The target is a lipoprotein SmpA/OmlA domain-containing protein from Pseudomonadota.

Target sequence: MRPIIILCLALVGCSAGARFDKTAWRDADLSGRERAEMLPDFLTRYPLNGRTRTEIIALLGEPTPTDKWVGTEMTYVLGNDGSYMAIDHEWLLIELDQRQKAVSFETVRD

Starting nanobody, numbered sequentially along the chain: QVQLQESGGGLVQAGGSLRLSCAASGRTFSLIRMGWFRQAPGKEREFVAAIRLDYDITKYVDSVKGRFTISRDNSKNTVYLEMNSLKPEDTAVYYCGAMEEPLPLYYRRDRYDYWGQGTQVTVSS

Here is the predicted structure of the unmutated complex.
């Protein structure tokens, strides 16, 4: 898992995560980082492992359609990857078991 | 560290069967997933099957579903790939891989920490 690393320097404010909100998540500008910034709070309040696909959809909405992660059961684009050029995207990947329950997840850059 | 040794490869006619084994030794208690990949001449190493060692969870590439079965022997730290209804397209070197973390990209070779040397499977037409 690649969490958002929060570096608090004395001279610069922390770019800490935002509180998760279902409407903000659904309406996020996917060219920005609004989802990526909400994700740590989401994972703290709604641990993924053990949740069903249906429960995850109730929280995060439908997975993002993609041909980048063929074989992964659930994928959500989080926005740009935070690099200077911000050309690539960051993703939440979720593995489901045969009963459609989440058993692992990670964030990745494409 | 962990060492992986594949065995059971060989020459078989189309429609035939083989059973591959992968024996893990060393610090095997740290492993979460083991899997099989294969590499045909001139092609990239591709995912075939994986099994989560802490759960009864198996995954397969679509082209082998219904023909291949991955399983394990808990007492011997051995994973098997039972291959039935073999086709010439299954001809490849088969590699066993092992992963220490429960990561969802079980089909990506860069997620596996250890690899065996490979065993050749040749399916004649």
């Amino acid at each position: 898992m690649r969490p958002i690393i929060i570096l608090c320097l004395a001279l610069v404010g922390c770019s800490a995560g935002a509180r998760f909100d279902k409407t903000a998540w659904r309406d996020a500008d996917l060219s920005g980082r609004e989802r990526a910034e909400m994700l740590p709070d989401f994972l703290t309040r709604y641990p993924l492992n053990g949740r069903t696909r249906t429960e995850i959809i109730a929280l995060l909405g439908e997975p993002t359609p993609t041909d980048k992660w063929v074989g992964t059961e659930m994928t959500y684009v989080l926005g740009n990857d935070g690099s200077y050029m911000a050309i690539d995207h960051e993703w939440l990947l979720i593995e489901l078991d045969q009963r459609q329950k989440a058993v692992s997840f990670e964030t990745v850059r494409d | 560290q962990v060492q992986l040794q594949e065995s059971g490869g060989g020459l078989v006619q189309a429609g035939g069967s083989l059973r591959l084994s992968c024996a893990a030794s060393g610090r095997t208690f740290s492993l979460i997933r083991m899997g099989w990949f294969r590499q045909a001449p001139g092609k990239e190493r591709e995912f075939v099957a994986a099994i989560r060692l802490d759960y009864d969870i198996t995954k397969y590439v679509d082209s082998v579903k219904g023909r291949f079965t991955i399983s394990r022997d808990n007492s011997k730290n051995t994973v098997y790939l039972e291959m039935n209804s073999l086709k010439p397209e299954d001809t490849a070197v088969y590699y066993c891989g092992a992963m220490e973390e429960p990561l969802p990209l079980y089909y990506r070779r860069d997620r596996y920490d250890y690899w065996g040397q490979g065993t050749q499977v040749t399916v004649s037409s």

All structures and binding outcomes here are computed predictions, not measurements.

Trial 1 makes F29->S + I57->S + R108->P in the starting design. With these in place, the binder is predicted to bind far worse. No reliable pose emerges. Binder I57 in CDR2 had packed against target D97 and V103, whereas F29 had no steady contact and R108 only grazed target W69. Lost packing or a proline constraining CDR3 could be responsible, but the mutations cannot be separated.

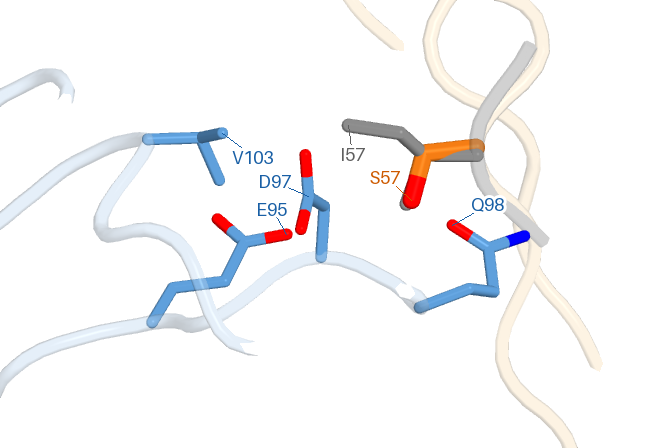
I57->S near target D97 and V103, with the variant laid onto the earlier pose, the old side chain gray, the new one orange and target residues blue. Here and below, any dashes link polar atoms that lie close in one sampled model; the text goes by what most predictions agree on, which may be fewer bonds.

Trial 2 tests M99->G + P102->N in CDR3. Predicted recognition of the target is better, and this becomes the working design. Binder P102 had made a backbone hydrogen bond to target S104; N102 packs on that serine and hydrogen-bonds to the backbone of target V103. Binder L105 gains a backbone bond to target E106, while K59 loses its salt bridge to target E95. Position 99 makes no steady contact either way, though glycine may help the loop settle.

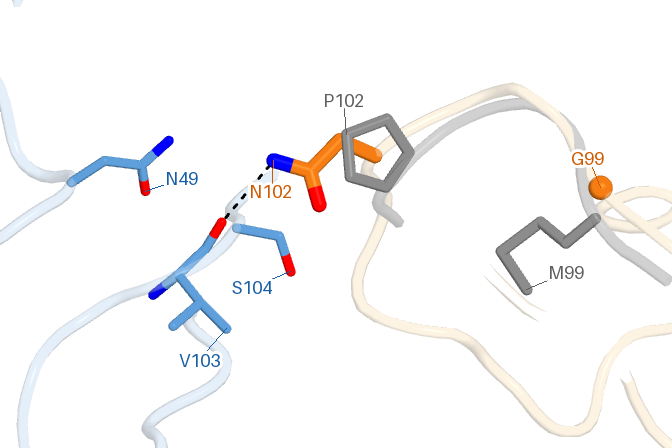
P102->N and M99->G, with target N49, V103 and S104.

In trial 3, N102->P + R108->L + R111->A is expected to compromise affinity severely. Proline restores the older bond to target S104 at the expense of asparagine's contacts. Alanine removes binder R111's salt bridge to target E106, and binder R52 loses its bridge to target E95. Position 108 stays clear of the target. Losing two charge pairs on this acidic surface is a plausible cause.

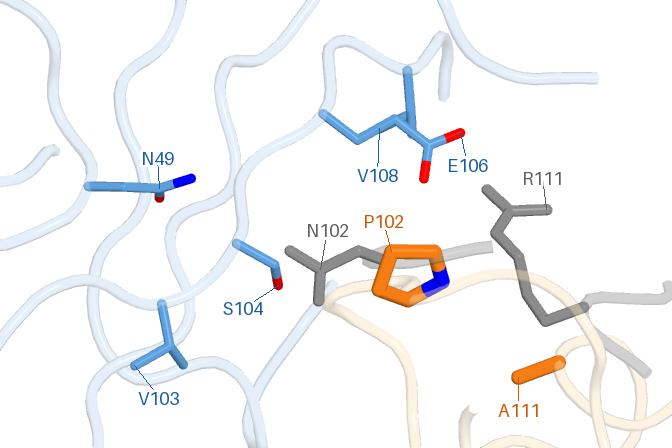
N102->P and R111->A, with target V103, S104 and E106.

Trial 4 brings Y55->W + L105->T + Y107->T. The modelled interface is likely worse than the working design's. Binder Y55 had packed on target V103, a contact tryptophan does not keep. Binder L105 had covered target W69, L93 and E106; the smaller, polar threonine offers only a hydrogen bond to E106. Position 107 is marginal before and after. Reduced hydrophobic packing probably explains the decline.

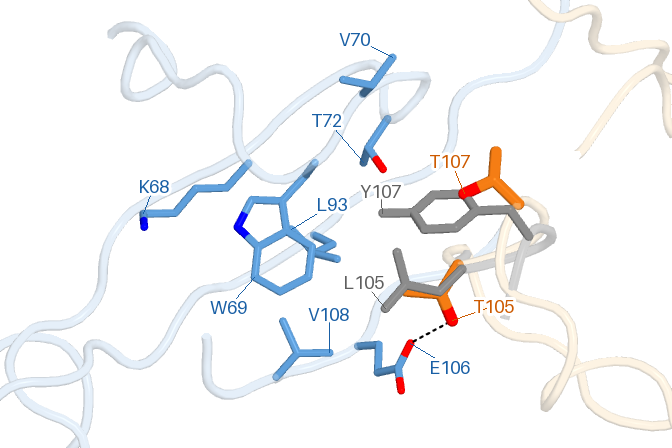
L105->T and Y107->T, with target W69, V70, L93 and E106.

For trial 5, swapping in N102->R + R108->S is predicted to leave a much weaker binder. Arginine at 102 only brushes target S104 and F105, giving up the hydrogen bond to the target V103 backbone, and binder R52 stops packing on that valine. Position 108 has no steady contact in either form, so any part it plays is probably indirect.

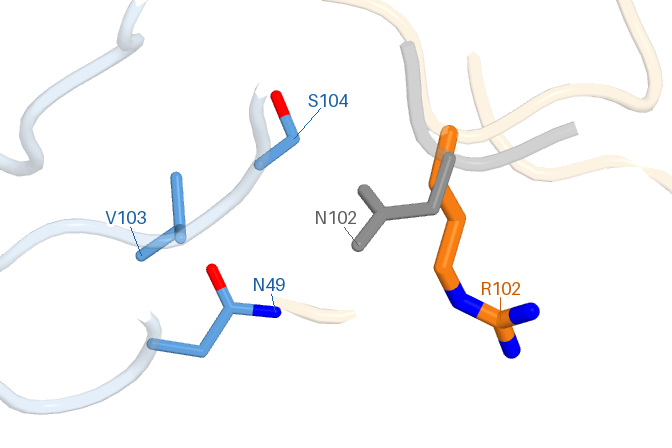
N102->R, with target N49, V103 and S104.

Trial 6 combines Y55->I + D56->G + G99->L. Against the working design, it is predicted to be a poorer binder. In CDR2, Y55 loses its packing on target V103 and D56 its backbone bond to target Q98. Binder R52 also lets go of target E95 and V103, although K59 picks up E95. Leucine at 99 makes no steady contact. The pattern suggests a loosened CDR2 grip.

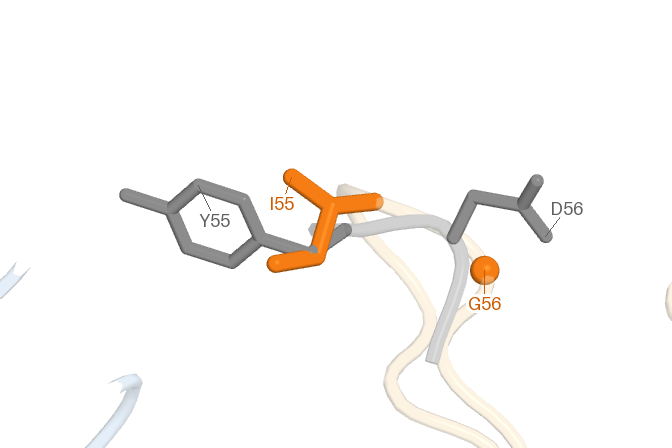
Y55->I and D56->G, with the old binder laid onto the new pose and no target residue close enough to draw.

Trial 7 introduces K59->R + L105->K + Y107->V. The binder plausibly binds far worse, by prediction, and has no dependable pose. Binder K59 had paired with target E73 and the G71 backbone, while Y107 was peripheral. Arginine preserves the charge at 59, so the likelier problem is lysine at 105, which would put a charge where leucine lay against hydrophobic target W69 and L93.

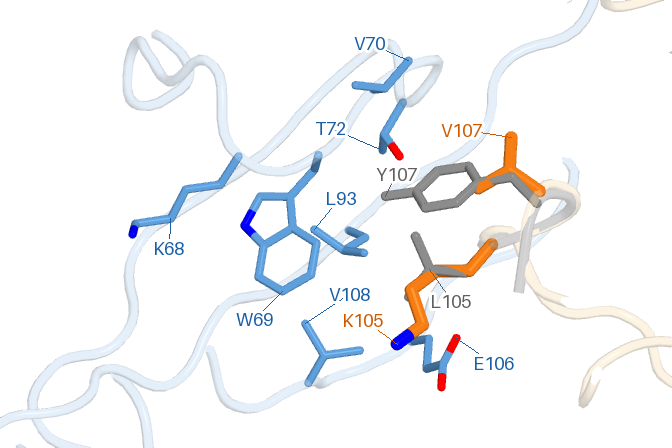
L105->K and Y107->V, with target K68, W69, L93 and E106.

Trial 8 is the single CDR1 mutation I32->Y. In this variant, computed recognition of the target is poorer. Neither residue touches the target steadily, so the contacts do not explain the result.

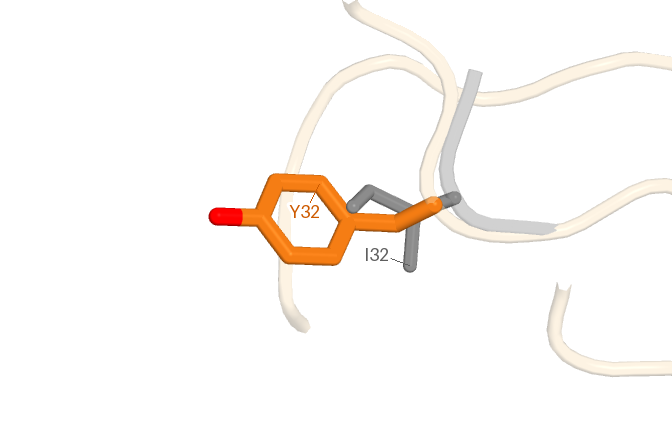
I32->Y, with no target residue close enough to draw.

In trial 9, P104->Y + Y106->N sharply lowers predicted affinity. The model finds no convincing pose. Binder P104 had sat at the center of the interface against target L93, E95, S104, F105 and E106, and binder Y106 had rested on target G71. Tyrosine may be too bulky for the proline's place on the strands, though the lost aromatic ring at 106 could also matter.

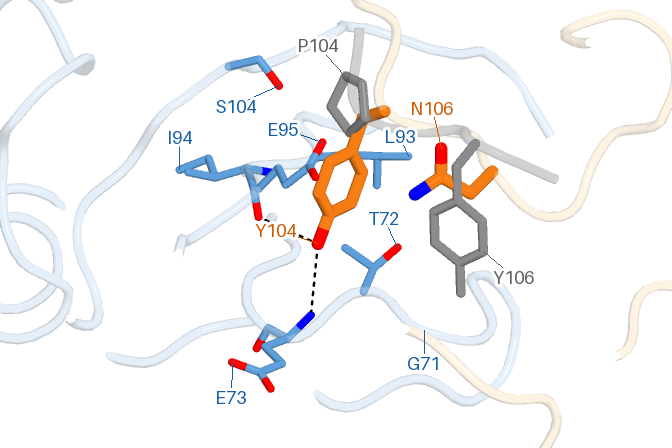
P104->Y and Y106->N, with target G71, L93, E95 and S104.

Trial 10 makes E101->R in CDR3. The predicted interface is likely better, and the variant becomes the working design. Neither side chain makes a steady target contact. One reasonable inference is longer-range electrostatics, since a positive charge replaces a negative one in a loop that binds near target E95 and E106.

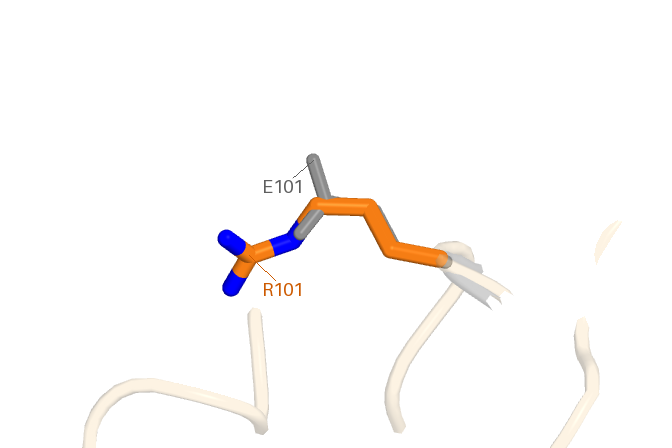
E101->R, with no target residue close enough to draw.

In trial 11, swapping in R52->S + N102->R + L103->G is expected to give about an equally good binder, and the working design stays. Serine drops binder R52's contacts with target E95 and V103. Arginine at 102 packs on target S104 without the hydrogen bond to V103, and glycine gives up binder L103's packing on target E106. New contacts may compensate: binder I57 with target V103, T58 with Q98, and K59 with E95. Arginine at 102 can therefore be tolerated in some settings.

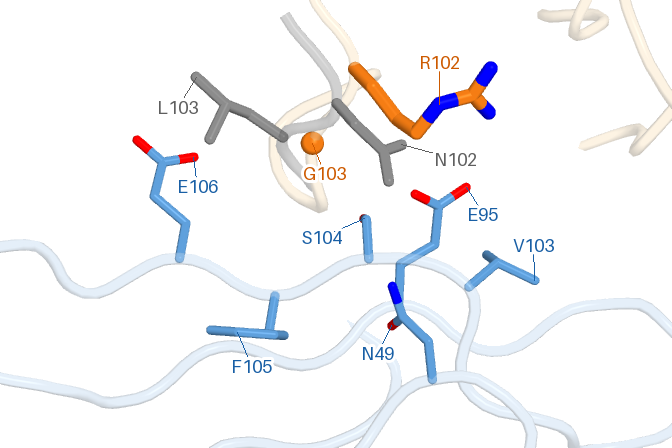
N102->R and L103->G, with target E95, V103, S104 and E106.

Trial 12 pairs N102->L + L105->Y. This is predicted to be a far poorer binder than the working design, with no settled pose. The leucine side chain at 102 cannot hydrogen-bond to the target V103 backbone, and tyrosine at 105 may fit badly where leucine met target W69 and L93. Either could be the cause.

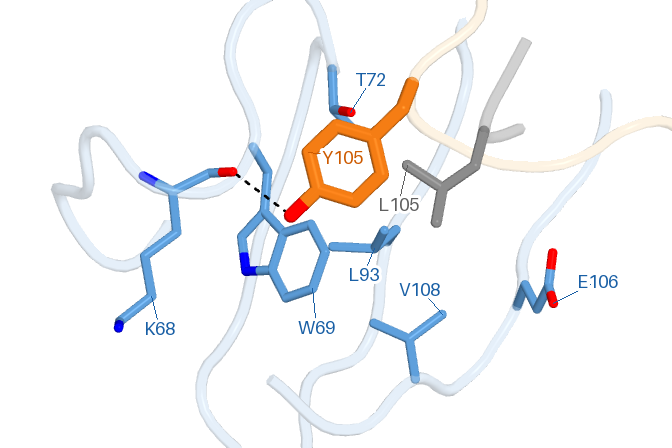
L105->Y, with target W69, L93 and E106.

Trial 13 tests R52->S + I57->V + N102->D. With these in place, modelled binding is far worse. Valine at 57 keeps the packing on target D97, but S52 makes no steady contact and D102 only skims target V103 and S104. Binder R33 loses target E95, and binder L105 loses target E106. Serine at 52 was tolerated in trial 11, which casts suspicion on aspartate: it lacks asparagine's hydrogen-bond donor and brings negative charge to an acidic site.

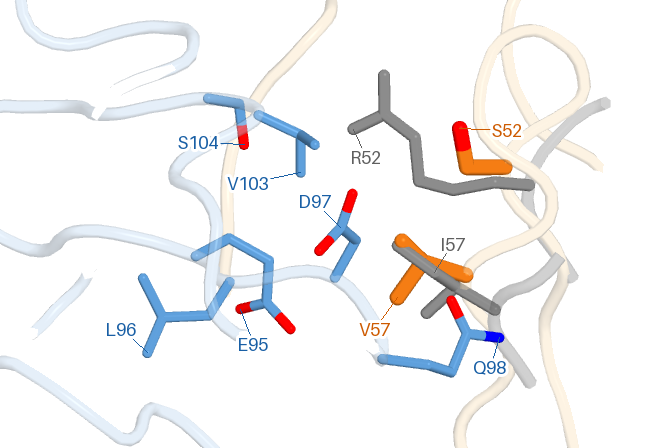
I57->V and R52->S, with target E95, D97 and V103.

Trial 14 makes R52->T + D56->Q + N102->E. Predicted recognition is much poorer. Threonine loses binder R52's hold on target E95 and V103, glutamine gives up a faint contact with target Q98, and E102 hardly reaches target V103 and S104. Again binder R33 and L105 separate from target E95 and E106. Removing an arginine while adding an acid at 102 appears to disturb the wider interface.

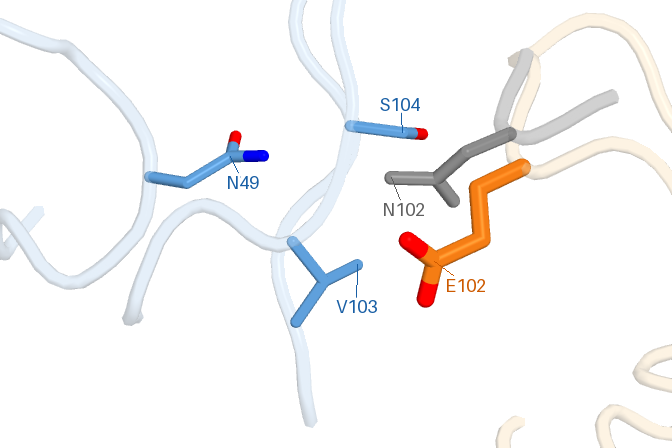
N102->E, with target N49, V103 and S104.

In trial 15, R33->Y + N102->P + P104->V is expected to cut affinity steeply. Tyrosine removes the CDR1 salt bridge to target E95, and P102 keeps only glancing contacts. Binder R52 and K59 lose their bridges to target E95 and E73 respectively, though K59 takes up E95. Binder V104 packs broadly, reaching target T72 and I94, and adds a backbone bond to target E106. The polar losses seem to outweigh that gain.

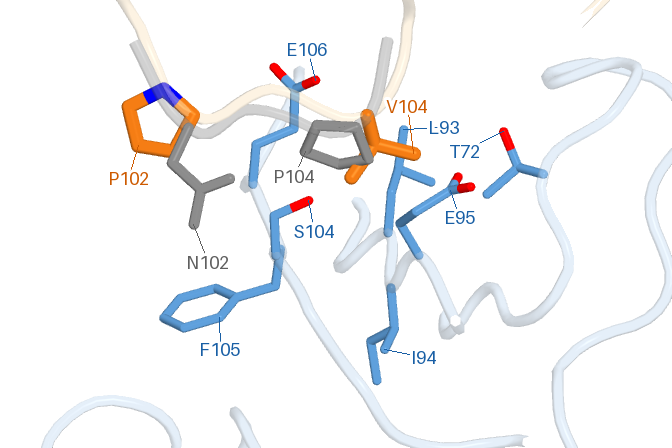
P104->V and N102->P, with target L93, I94, E95, S104 and E106.

Trial 16 combines F29->S + I32->Y + P104->V. The computed interface is likely better, making this the working design. Binder V104 keeps all of proline's packing partners and adds target I94. It also forms a backbone hydrogen bond to target E106, plausibly through the amide hydrogen that proline lacks. Binder R52 and the L103 backbone gain bonds to target S104. The two CDR1 positions make no steady contact, and I32->Y alone was unfavorable, so valine is the likeliest contributor, although it is not isolated.

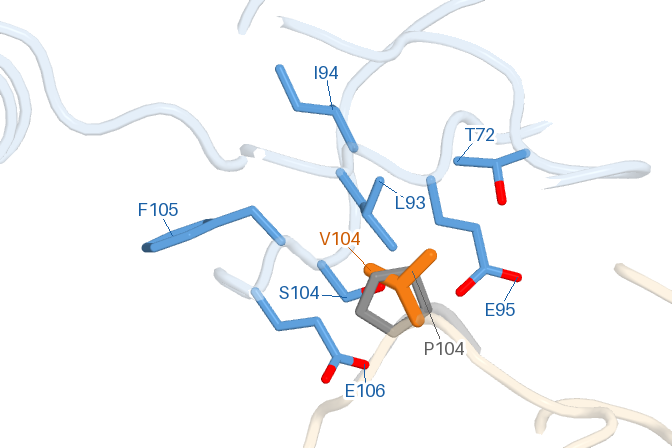
P104->V, with target L93, I94, E95, S104, F105 and E106.

In trial 17, swapping in R52->V is predicted to leave a much weaker binder. Binder R52 had a salt bridge to target E95, packing on V103 and a hydrogen bond to S104; valine makes none of these. Binder K59 also loses target E73, and binder L103 its bond to target S104. In this background, the long, charged side chain appears to support the surrounding network.

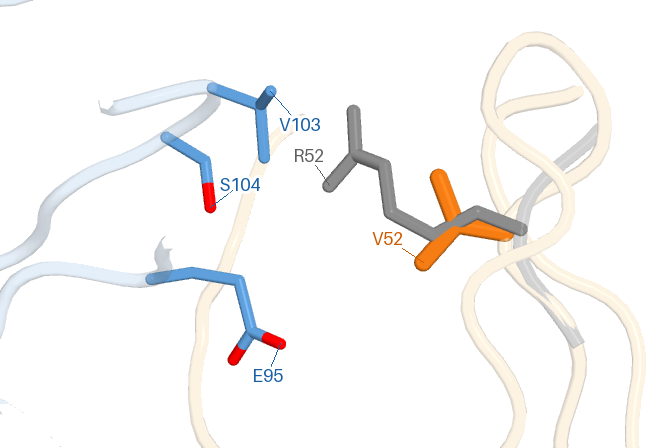
R52->V, with target E95, V103 and S104.

Trial 18 makes R111->K in CDR3. Against the working design, it is predicted to be a poorer binder. Both residues form a salt bridge with target E106, so the contacts leave the difference unexplained. Arginine's broader guanidinium group may offer better pairing geometry.

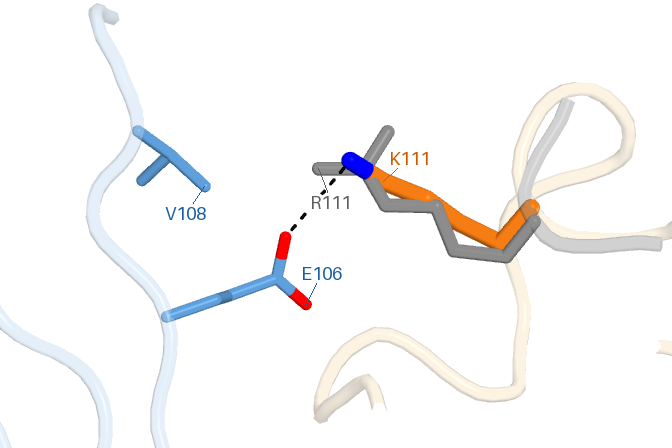
R111->K, with target E106 and V108.

The best design overall is that of trial 16, carrying F29->S + I32->Y + M99->G + E101->R + P102->N + P104->V. It has a confidently modelled interface and is predicted to bind far better than the start.

Final sequence: QVQLQESGGGLVQAGGSLRLSCAASGRTSSLYRMGWFRQAPGKEREFVAAIRLDYDITKYVDSVKGRFTISRDNSKNTVYLEMNSLKPEDTAVYYCGAGERNLVLYYRRDRYDYWGQGTQVTVSS

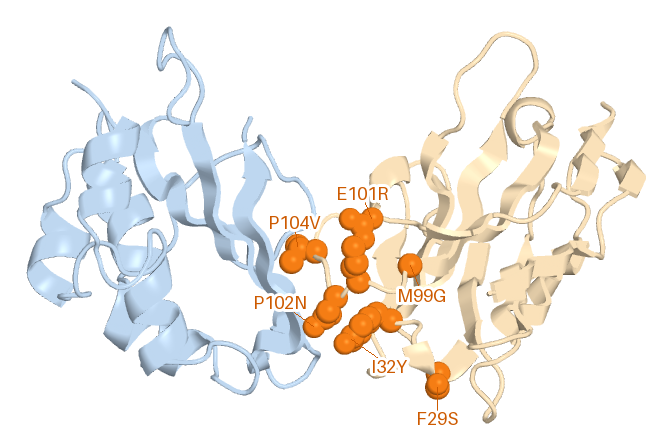
The whole final complex, with the target pale blue, the binder pale orange and side chains that differ from the start as orange spheres.

The predictions favor a binder that lays CDR3 along the target strand from V103 to E106. At binder 102 they prefer asparagine, which hydrogen-bonds to the target backbone, followed by L103, V104 and L105, whose own backbones bond to target S104 and E106. Position 104 suits a compact hydrophobic residue that covers target L93, I94 and F105, and position 105 suits leucine against target W69 and L93. In CDR2, Y55 and I57 pack on target V103, and the D56 backbone reaches target Q98.

Around this core, the predictions favor positive charge: binder R33 and R52 for target E95, K59 for target E73, and R111 for target E106, with arginine also preferred over glutamate at 101. They disfavor lysine at 111 and shortening R52, which was tolerated in only one combination. Acids or a return to proline at 102, tyrosine at 104, and threonine, lysine or tyrosine at 105 also look best avoided, although each was tried only alongside other mutations.